Biochemist: What surface does this antibody Fv cover on its target, a Small auxin-up RNA protein from Pentapetalae?

The target sequence is: MPKKVEFEGRKIAPRGHFVVYVGIEMKRFVVPLSFLKNPLFRQLLDKAAEEYGFDNTTRITLPCDEATFHSLIAILSK

The starting Fv is: VH: EVQLVQSGAEVKKPGESLKISCKGSGYTDTSHYIGWVRQMPGKGLEWMGIILLSRGHTRYSPSFQGQVTISADKSITTAYLQWSSLKASDTAMYYCARAENIFFSYFDHWGQGTLVTVSS VL: DIVMTQTPLSSPVTLGQPASISCRSSQSLLNQLEINKLYWLQQRPGQPPRLLIYEASNRASGVPDRFSGSGAGTDFTLKISRVEAEDVGVYYCMQNLNGLVTFGGGTKVEIK

Computed backbone of the complex, before any changes:
């Protein structure tokens, strides 16, 4: 099988979730859709939309480092 | 109140250049998008491309890539649509439209249109 | 390119009666945020387009509640529960799944 087929087989987020990419290493996170209603997370998406523009239409990249993202997740998960 | 005001109608000859404008008012944030839409006489709507005013990032429809230039001057909240060499087939109504955020909404406000007539 | 197919091409309607417009896409319009990136526009004669419905089912500001959108994935419907004289015009569906926008061919609503 060609290698191109194997690279197309990455996992889809479960229903009620979506994928974001964070930091220089572009680390993949699966987060719940409920985060879209939180003002802090919404601010981060607004910054992502401005910073990356159209590069974010198929993959969502957040303009924060991994440590900041983990802190945000800890807050949102409580 | 958000408004998009476009430049006036144009009558041109084939081969001439043209730059039309779309000026926004009634909002304080330049973190929005302005798209351009063509409507040929008696025809439907065609998306040409879009620009993020704050950064100048653009994306074009494949049908219009290399045919037009979209640009902006964020200091006056204005987007531009430009041809280097007009063709008779460029005769159409051109609309600008605003999108607040690429993730959640699209084309919530429209300009009044600019009629461009290209004839020999 | 995502192809958007509208039916009917023309919808003559008796004043006060309902109208229904169909839009089909060549691929699902559900994005990674579970949002259907489908929009309905109204263009009255001689006027610019106006946003009616965003994200398949949400009425834009100032749009009367006689307009409703429904559907998901590839099949979408715009309904006008009681057509008024001011509803005459052409209606377009529009998709913006991945930042490359395409429009349906339009449906003309007119009073018969």
């Amino acid at each position: 099988m060609p290698k191109k087929v194997e690279f197309e087989g990455r996992k889809i987020a479960p229903r009620g979730h979506f994928v974001v990419y964070v930091g220089i290493e572009m680390k993949r996170f699966v987060v719940p859709l409920s985060f879209l209603k939180n003002p802090l997370f919404r601010q981060l998406l607004d910054k992502a939309a401005e910073e990356y523009g159209f590069d974010n239409t198929t993959r969502i990249t957040l303009p924060c480092d991994e440590a900041t993202f983990h802190s945000l997740i800890a807050i949102l998960s409580k | 109140e958000v408004q998009l005001v476009q430049s006036g109608a144009e009558v041109k000859k084939p081969g001439e250049s043209l730059k039309i404008s779309c000026k926004g008012s009634g909002y304080t944030d330049t973190s929005h998008y302005i798209g351009w839409v063509r409507q040929m006489p008696g025809k439907g709507l065609e998306w040409m491309g879009i620009i993020l005013l704050s950064r100048g990032h653009t994306r074009y429809s494949p049908s219009f890539q290399g045919q037009v230039t979209i640009s902006a001057d964020k200091s006056i909240t204005t987007a531009y649509l430009q041809w280097s060499s007009l063709k008779a087939s460029d005769t159409a109504m051109y609309y600008c439209a605003r999108a607040e955020n690429i993730f959640f909404s699209y084309f919530d406000h429209w300009g009044q249109g600019t009629l461009v007539t290209v004839s020999s | 390119d995502i192809v958007m197919t509208q039916t009917p091409l023309s919808s003559p309607v008796t004043l006060g009666q309902p109208a229904s417009i169909s839009c089909r896409s060549s691929q699902s319009l559900l994005n990674q945020l579970e949002i259907n990136k489908l929009y309905w526009l109204q263009q009255r004669p001689g006027q610019p387009p106006r946003l009616l419905i965003y994200e398949a089912s949400n009425r834009a500001s100032g749009v009367p509640d006689r307009f409703s959108g429904s559907g998901a994935g590839t099949d979408f419907t715009l309904k006008i529960s009681r057509v008024e004289a001011e509803d005459v015009g052409v209606y377009y569906c529009m998709q913006n799944l991945n930042g490359l926008v395409t429009f349906g061919g339009g449906t003309k609503v007119e009073i018969k």

Structural biologist: It covers a mix of helix, strand and loop, including hydrophobic F18, L33, L36, L45, F54 and I60 and acidic D46, E50 and E51. Target residues have no prefix, while H: and L: mark the antibody's heavy and light chains, each numbered sequentially. Every structure and outcome here reflects a computed view of the interface, not a laboratory measurement. Each candidate is compared with the parent, the best design so far.

Biochemist: What does H:D29S do in CDR-H1?

Structural biologist: Its predicted effect is neutral. Neither aspartate nor serine makes a lasting contact with the target, which may be why the charge matters little. The parent stays.

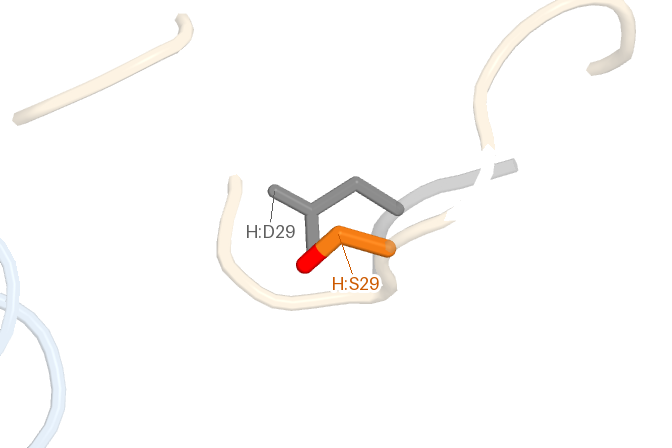
H:D29S, with the old side chain gray and the new one orange; target residues, blue in close-ups, are too distant to appear. Here and below, any dashes link polar atoms that lie close in one sampled model; a bond that most other predictions lack is treated as absent in the text.

Biochemist: And H:S54K, in CDR-H2?

Structural biologist: Predicted binding is about the same. Serine lies against E50 and hydrogen-bonds to it, whereas lysine forms a salt bridge there. One polar interaction seems to replace another without net gain, so serine stays.

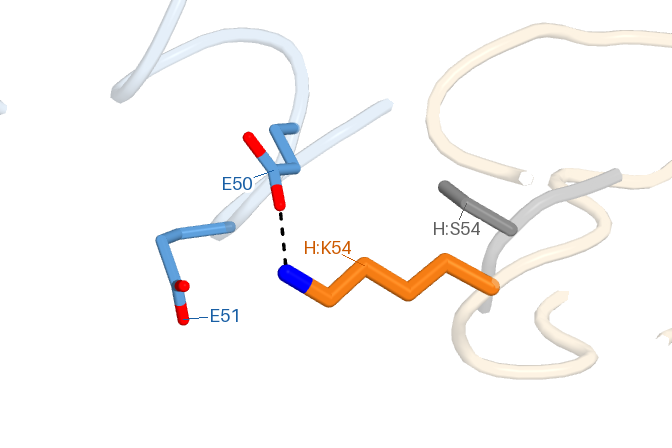
H:S54K beside target E50 and E51.

Biochemist: How about L:L33P, in CDR-L1?

Structural biologist: This candidate is predicted to bind worse. The leucine rests against F18, L36 and I60. The proline version cannot be placed reliably, so its contacts are unknown, but proline may both reach less far and distort the loop.

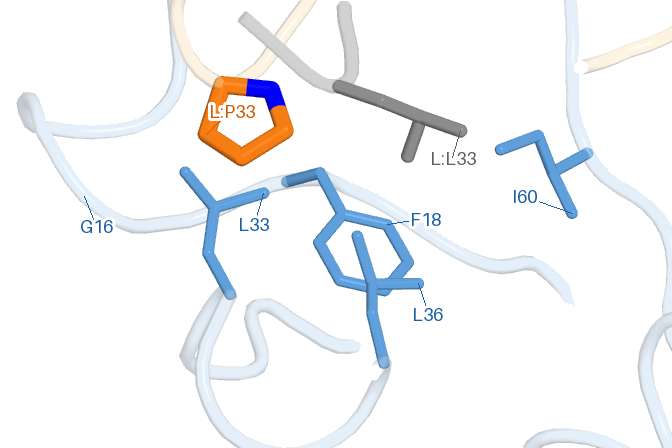
L:L33P laid onto the parent's pose, with target G16, F18, L33, L36 and I60.

Biochemist: What if the substitution is L:L33V?

Structural biologist: That is also expected to hurt, and the binding geometry is again uncertain. Valine is hydrophobic but shorter than leucine, so it may fail to span the same patch.

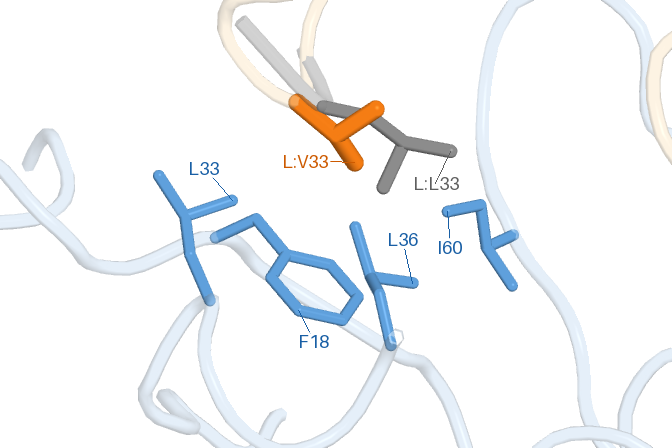
L:L33V with target F18, L33, L36 and I60.

Biochemist: In CDR-H3, how does H:N101S fare?

Structural biologist: It is expected to help, and this candidate becomes the parent. Both side chains hydrogen-bond to D46. Nearby, H:I102 and H:F103 gain contact with T57, although H:Y33 loses its hydrogen bond to the A49 backbone and L:L33 loses touch with I60. Perhaps the smaller serine lets the loop settle differently while still satisfying D46.

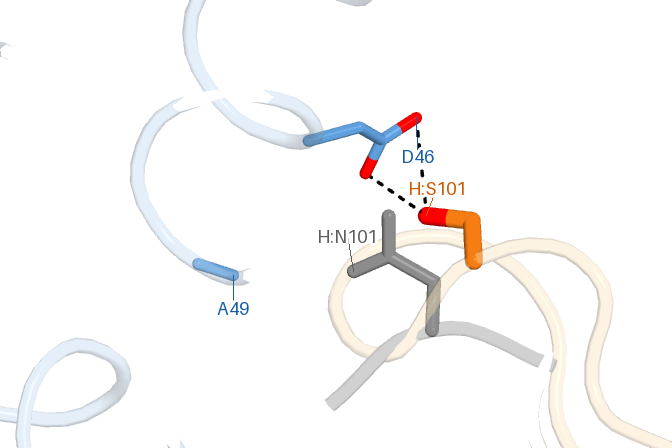
H:N101S beside target D46 and A49.

Biochemist: And H:S101V at that same position?

Structural biologist: The predicted effect is strongly negative. Valine touches D46 and A49, and H:S54 gains contact with E50, but the hydrogen bond to D46 is gone. Covering a carboxylate without offering it a donor is probably costly, so serine stays.

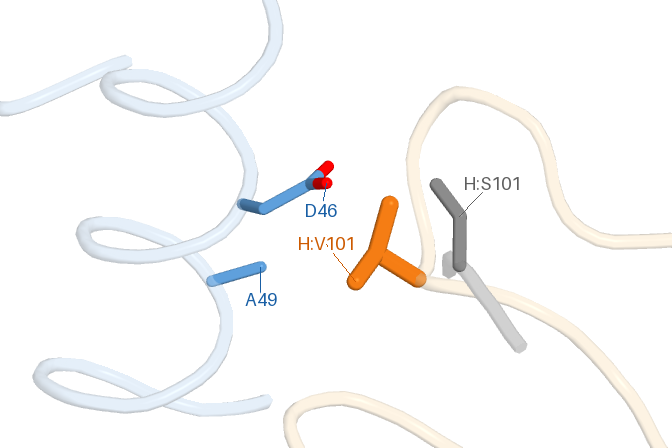
H:S101V beside target D46 and A49.

Biochemist: Further along CDR-H3, what about H:Y106P?

Structural biologist: This one is predicted to bind better and is carried forward. Neither residue steadily touches the target, so direct contacts don't explain it. Elsewhere, H:R55 now lies against E50, H:H57 hydrogen-bonds to the E50 backbone, and H:F104 reaches D46. Proline may favor a loop shape that seats the heavy chain more snugly.

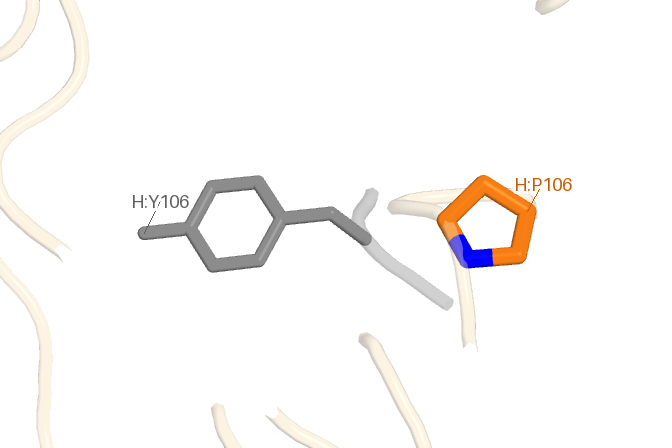
H:Y106P, with no target residue near enough to draw.

Biochemist: Back on the light chain, what does L:L33Q do?

Structural biologist: It is expected to hurt badly. The parent's leucine contacts F18 and L36, while the glutamine candidate has no dependable placement on the target. A polar amide probably suits those nonpolar neighbors poorly.

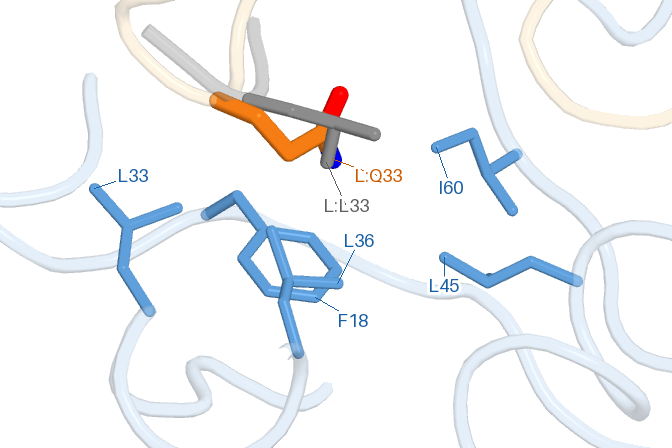
L:L33Q laid onto the parent's pose, with target F18, L33, L36, L45 and I60.

Biochemist: How does H:Y33N, in CDR-H1, compare?

Structural biologist: Its predicted effect is negative. Tyrosine rests against F54, whereas asparagine has no consistent target partner. CDR-H2 contacts also shift: H:L52 moves from E50 to F54, H:H57 leaves F54, and H:S54 loses its hydrogen bond to E50. The rearrangement apparently cannot make up for the missing ring.

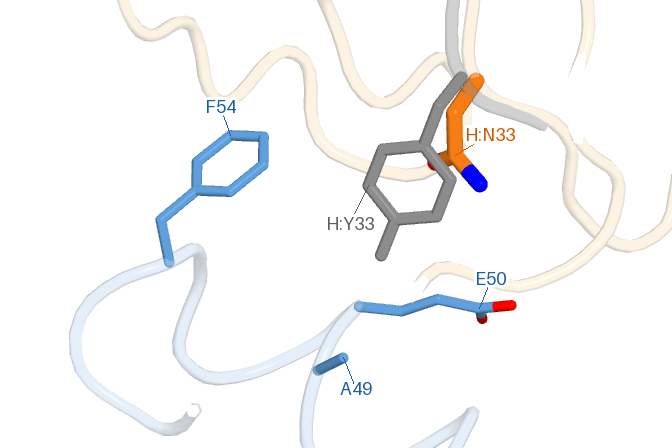
H:Y33N with target A49, E50 and F54.

Biochemist: What happens with H:L52K, in CDR-H2?

Structural biologist: The candidate is predicted to bind far worse. Lysine touches E50 as leucine does, but forms no salt bridge despite its opposite charge. Meanwhile H:S31 loses a hydrogen bond to E50, and H:H57 loses contact with G53 and F54. The long, charged side chain may unsettle its neighbors.

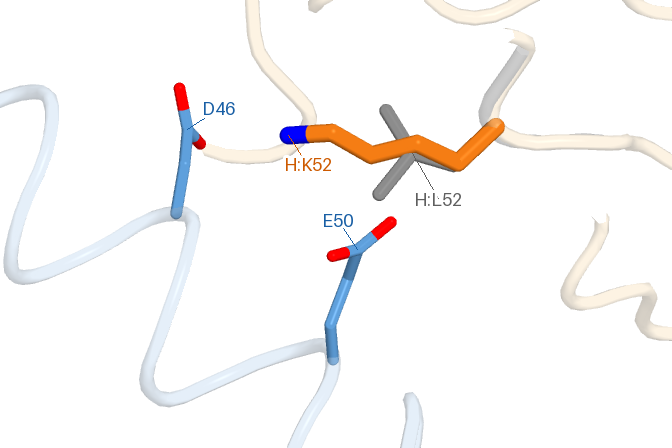
H:L52K with target D46 and E50, the parent laid onto the new pose.

Biochemist: And H:Y33G?

Structural biologist: Here the predicted effect is large and negative. Glycine gives up the contact with F54, and both H:S54 and H:H57 lose hydrogen bonds to E50, although H:L52 picks up F54 and H:H57 bonds to the E51 backbone. Together with asparagine, this suggests that the position needs bulk against F54. Glycine may also loosen the backbone.

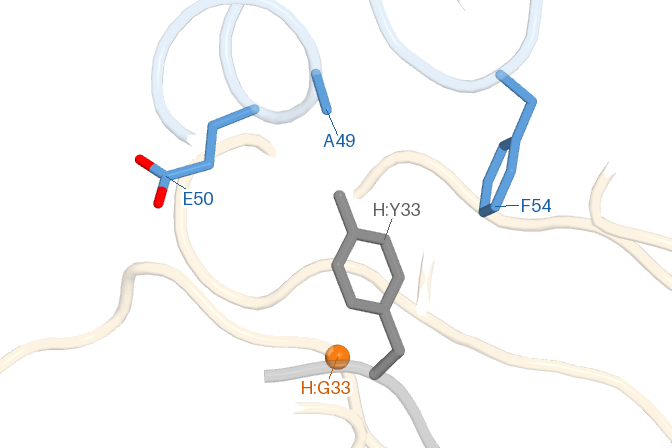
H:Y33G with target A49, E50 and F54.

Biochemist: What about H:F104Y, in CDR-H3?

Structural biologist: That substitution is expected to hurt a great deal. Phenylalanine nestles against L36, R42, L45 and D46. Tyrosine adds hydrogen bonds to D46 and the R42 backbone but loses L36. In addition, H:F103 leaves T57, and H:S31 and H:H57 lose hydrogen bonds to E50. Accommodating the hydroxyl probably displaces the ring, costing more than the new bonds return.

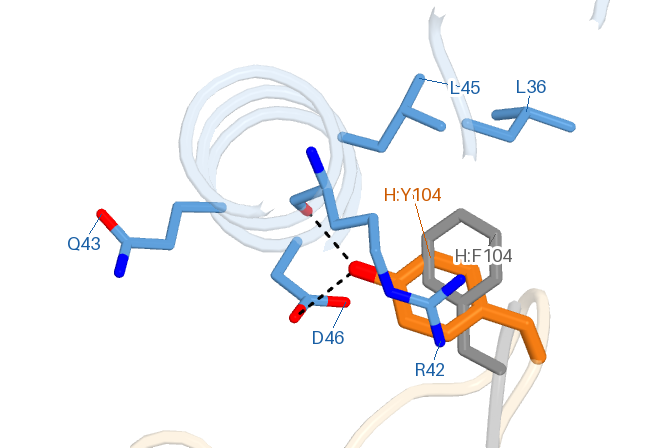
H:F104Y among target L36, R42, Q43, L45 and D46.

Biochemist: How does L:L33F fare?

Structural biologist: The predicted effect is positive, making this the new parent. Phenylalanine keeps leucine's contacts with F18 and L36 and extends to the target's L33, L45 and I60. Its neighbor L:Q32 loses contact with I60 and a hydrogen bond to the T58 backbone, but fuller coverage of the hydrophobic patch seems to outweigh that.

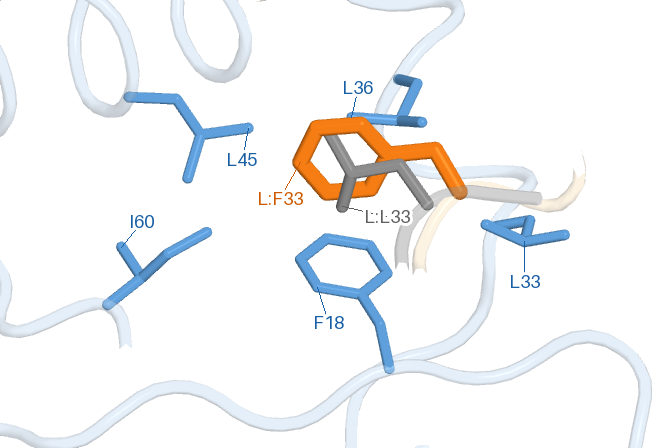
L:L33F among target F18, L33, L36, L45 and I60.

Biochemist: And from there, L:F33Y?

Structural biologist: It is predicted to bind much worse, so phenylalanine stays. Tyrosine keeps the ring's other contacts but loses I60. Elsewhere, H:F104 loses D46 and H:I102 gains F54. These modest shifts hardly explain so large a drop; the likely cost is placing a hydroxyl among nonpolar side chains.

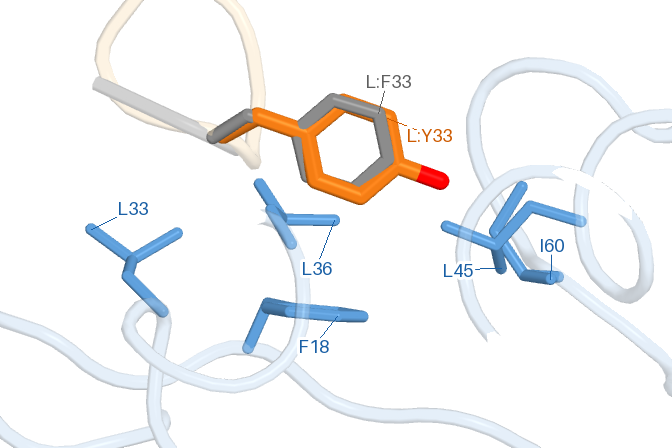
L:F33Y among target F18, L33, L36, L45 and I60.

Biochemist: What does H:E100P do in CDR-H3?

Structural biologist: It is expected to make little difference. Neither glutamate nor proline holds a contact with the target, and the loop appears to tolerate either. The parent is unchanged.

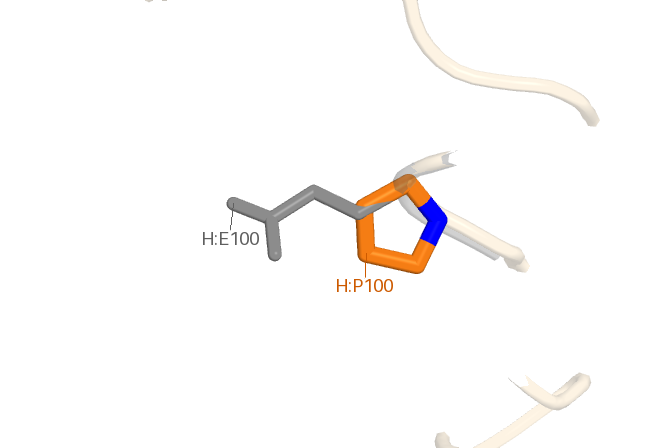
H:E100P, with no target residue near enough to draw.

Biochemist: Which design comes out best overall?

Structural biologist: The one carrying H:N101S, H:Y106P and L:L33F. It is predicted to bind far better than the starting Fv, and its interface is modelled with confidence.

Its sequence is: VH: EVQLVQSGAEVKKPGESLKISCKGSGYTDTSHYIGWVRQMPGKGLEWMGIILLSRGHTRYSPSFQGQVTISADKSITTAYLQWSSLKASDTAMYYCARAESIFFSPFDHWGQGTLVTVSS VL: DIVMTQTPLSSPVTLGQPASISCRSSQSLLNQFEINKLYWLQQRPGQPPRLLIYEASNRASGVPDRFSGSGAGTDFTLKISRVEAEDVGVYYCMQNLNGLVTFGGGTKVEIK

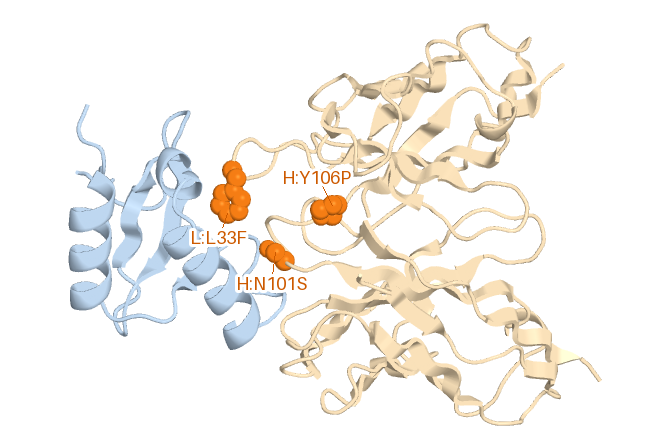
The whole final complex, with the target pale blue, the binder pale orange and the side chains that differ from the start as orange spheres.

Biochemist: So what does this target want from a binder?

Structural biologist: The predictions favor nonpolar rings on its hydrophobic patch: L:F33 across F18, L33, L36, L45 and I60, and H:F104 against L36 and L45. H:F103 also covers L45 and I60, though no candidate varies it. Around F54, they favor the bulky H:Y33, accompanied by H:I50, H:H57 and H:R59.

Along the acidic helix, they favor a small hydrogen-bond donor, H:S101, facing D46, and leucine over lysine at H:52 beside E50, while H:R55 supplies a salt bridge to E51. Away from the contact surface, they prefer proline to tyrosine at H:106, possibly for loop shape.

They argue against shorter or polar side chains at L:33, small residues at H:33, valine facing D46, and tyrosine in place of L:F33 or H:F104. Adding lysine near E50 brings no predicted gain at either position tried, so fit appears to matter more there than opposite charge alone.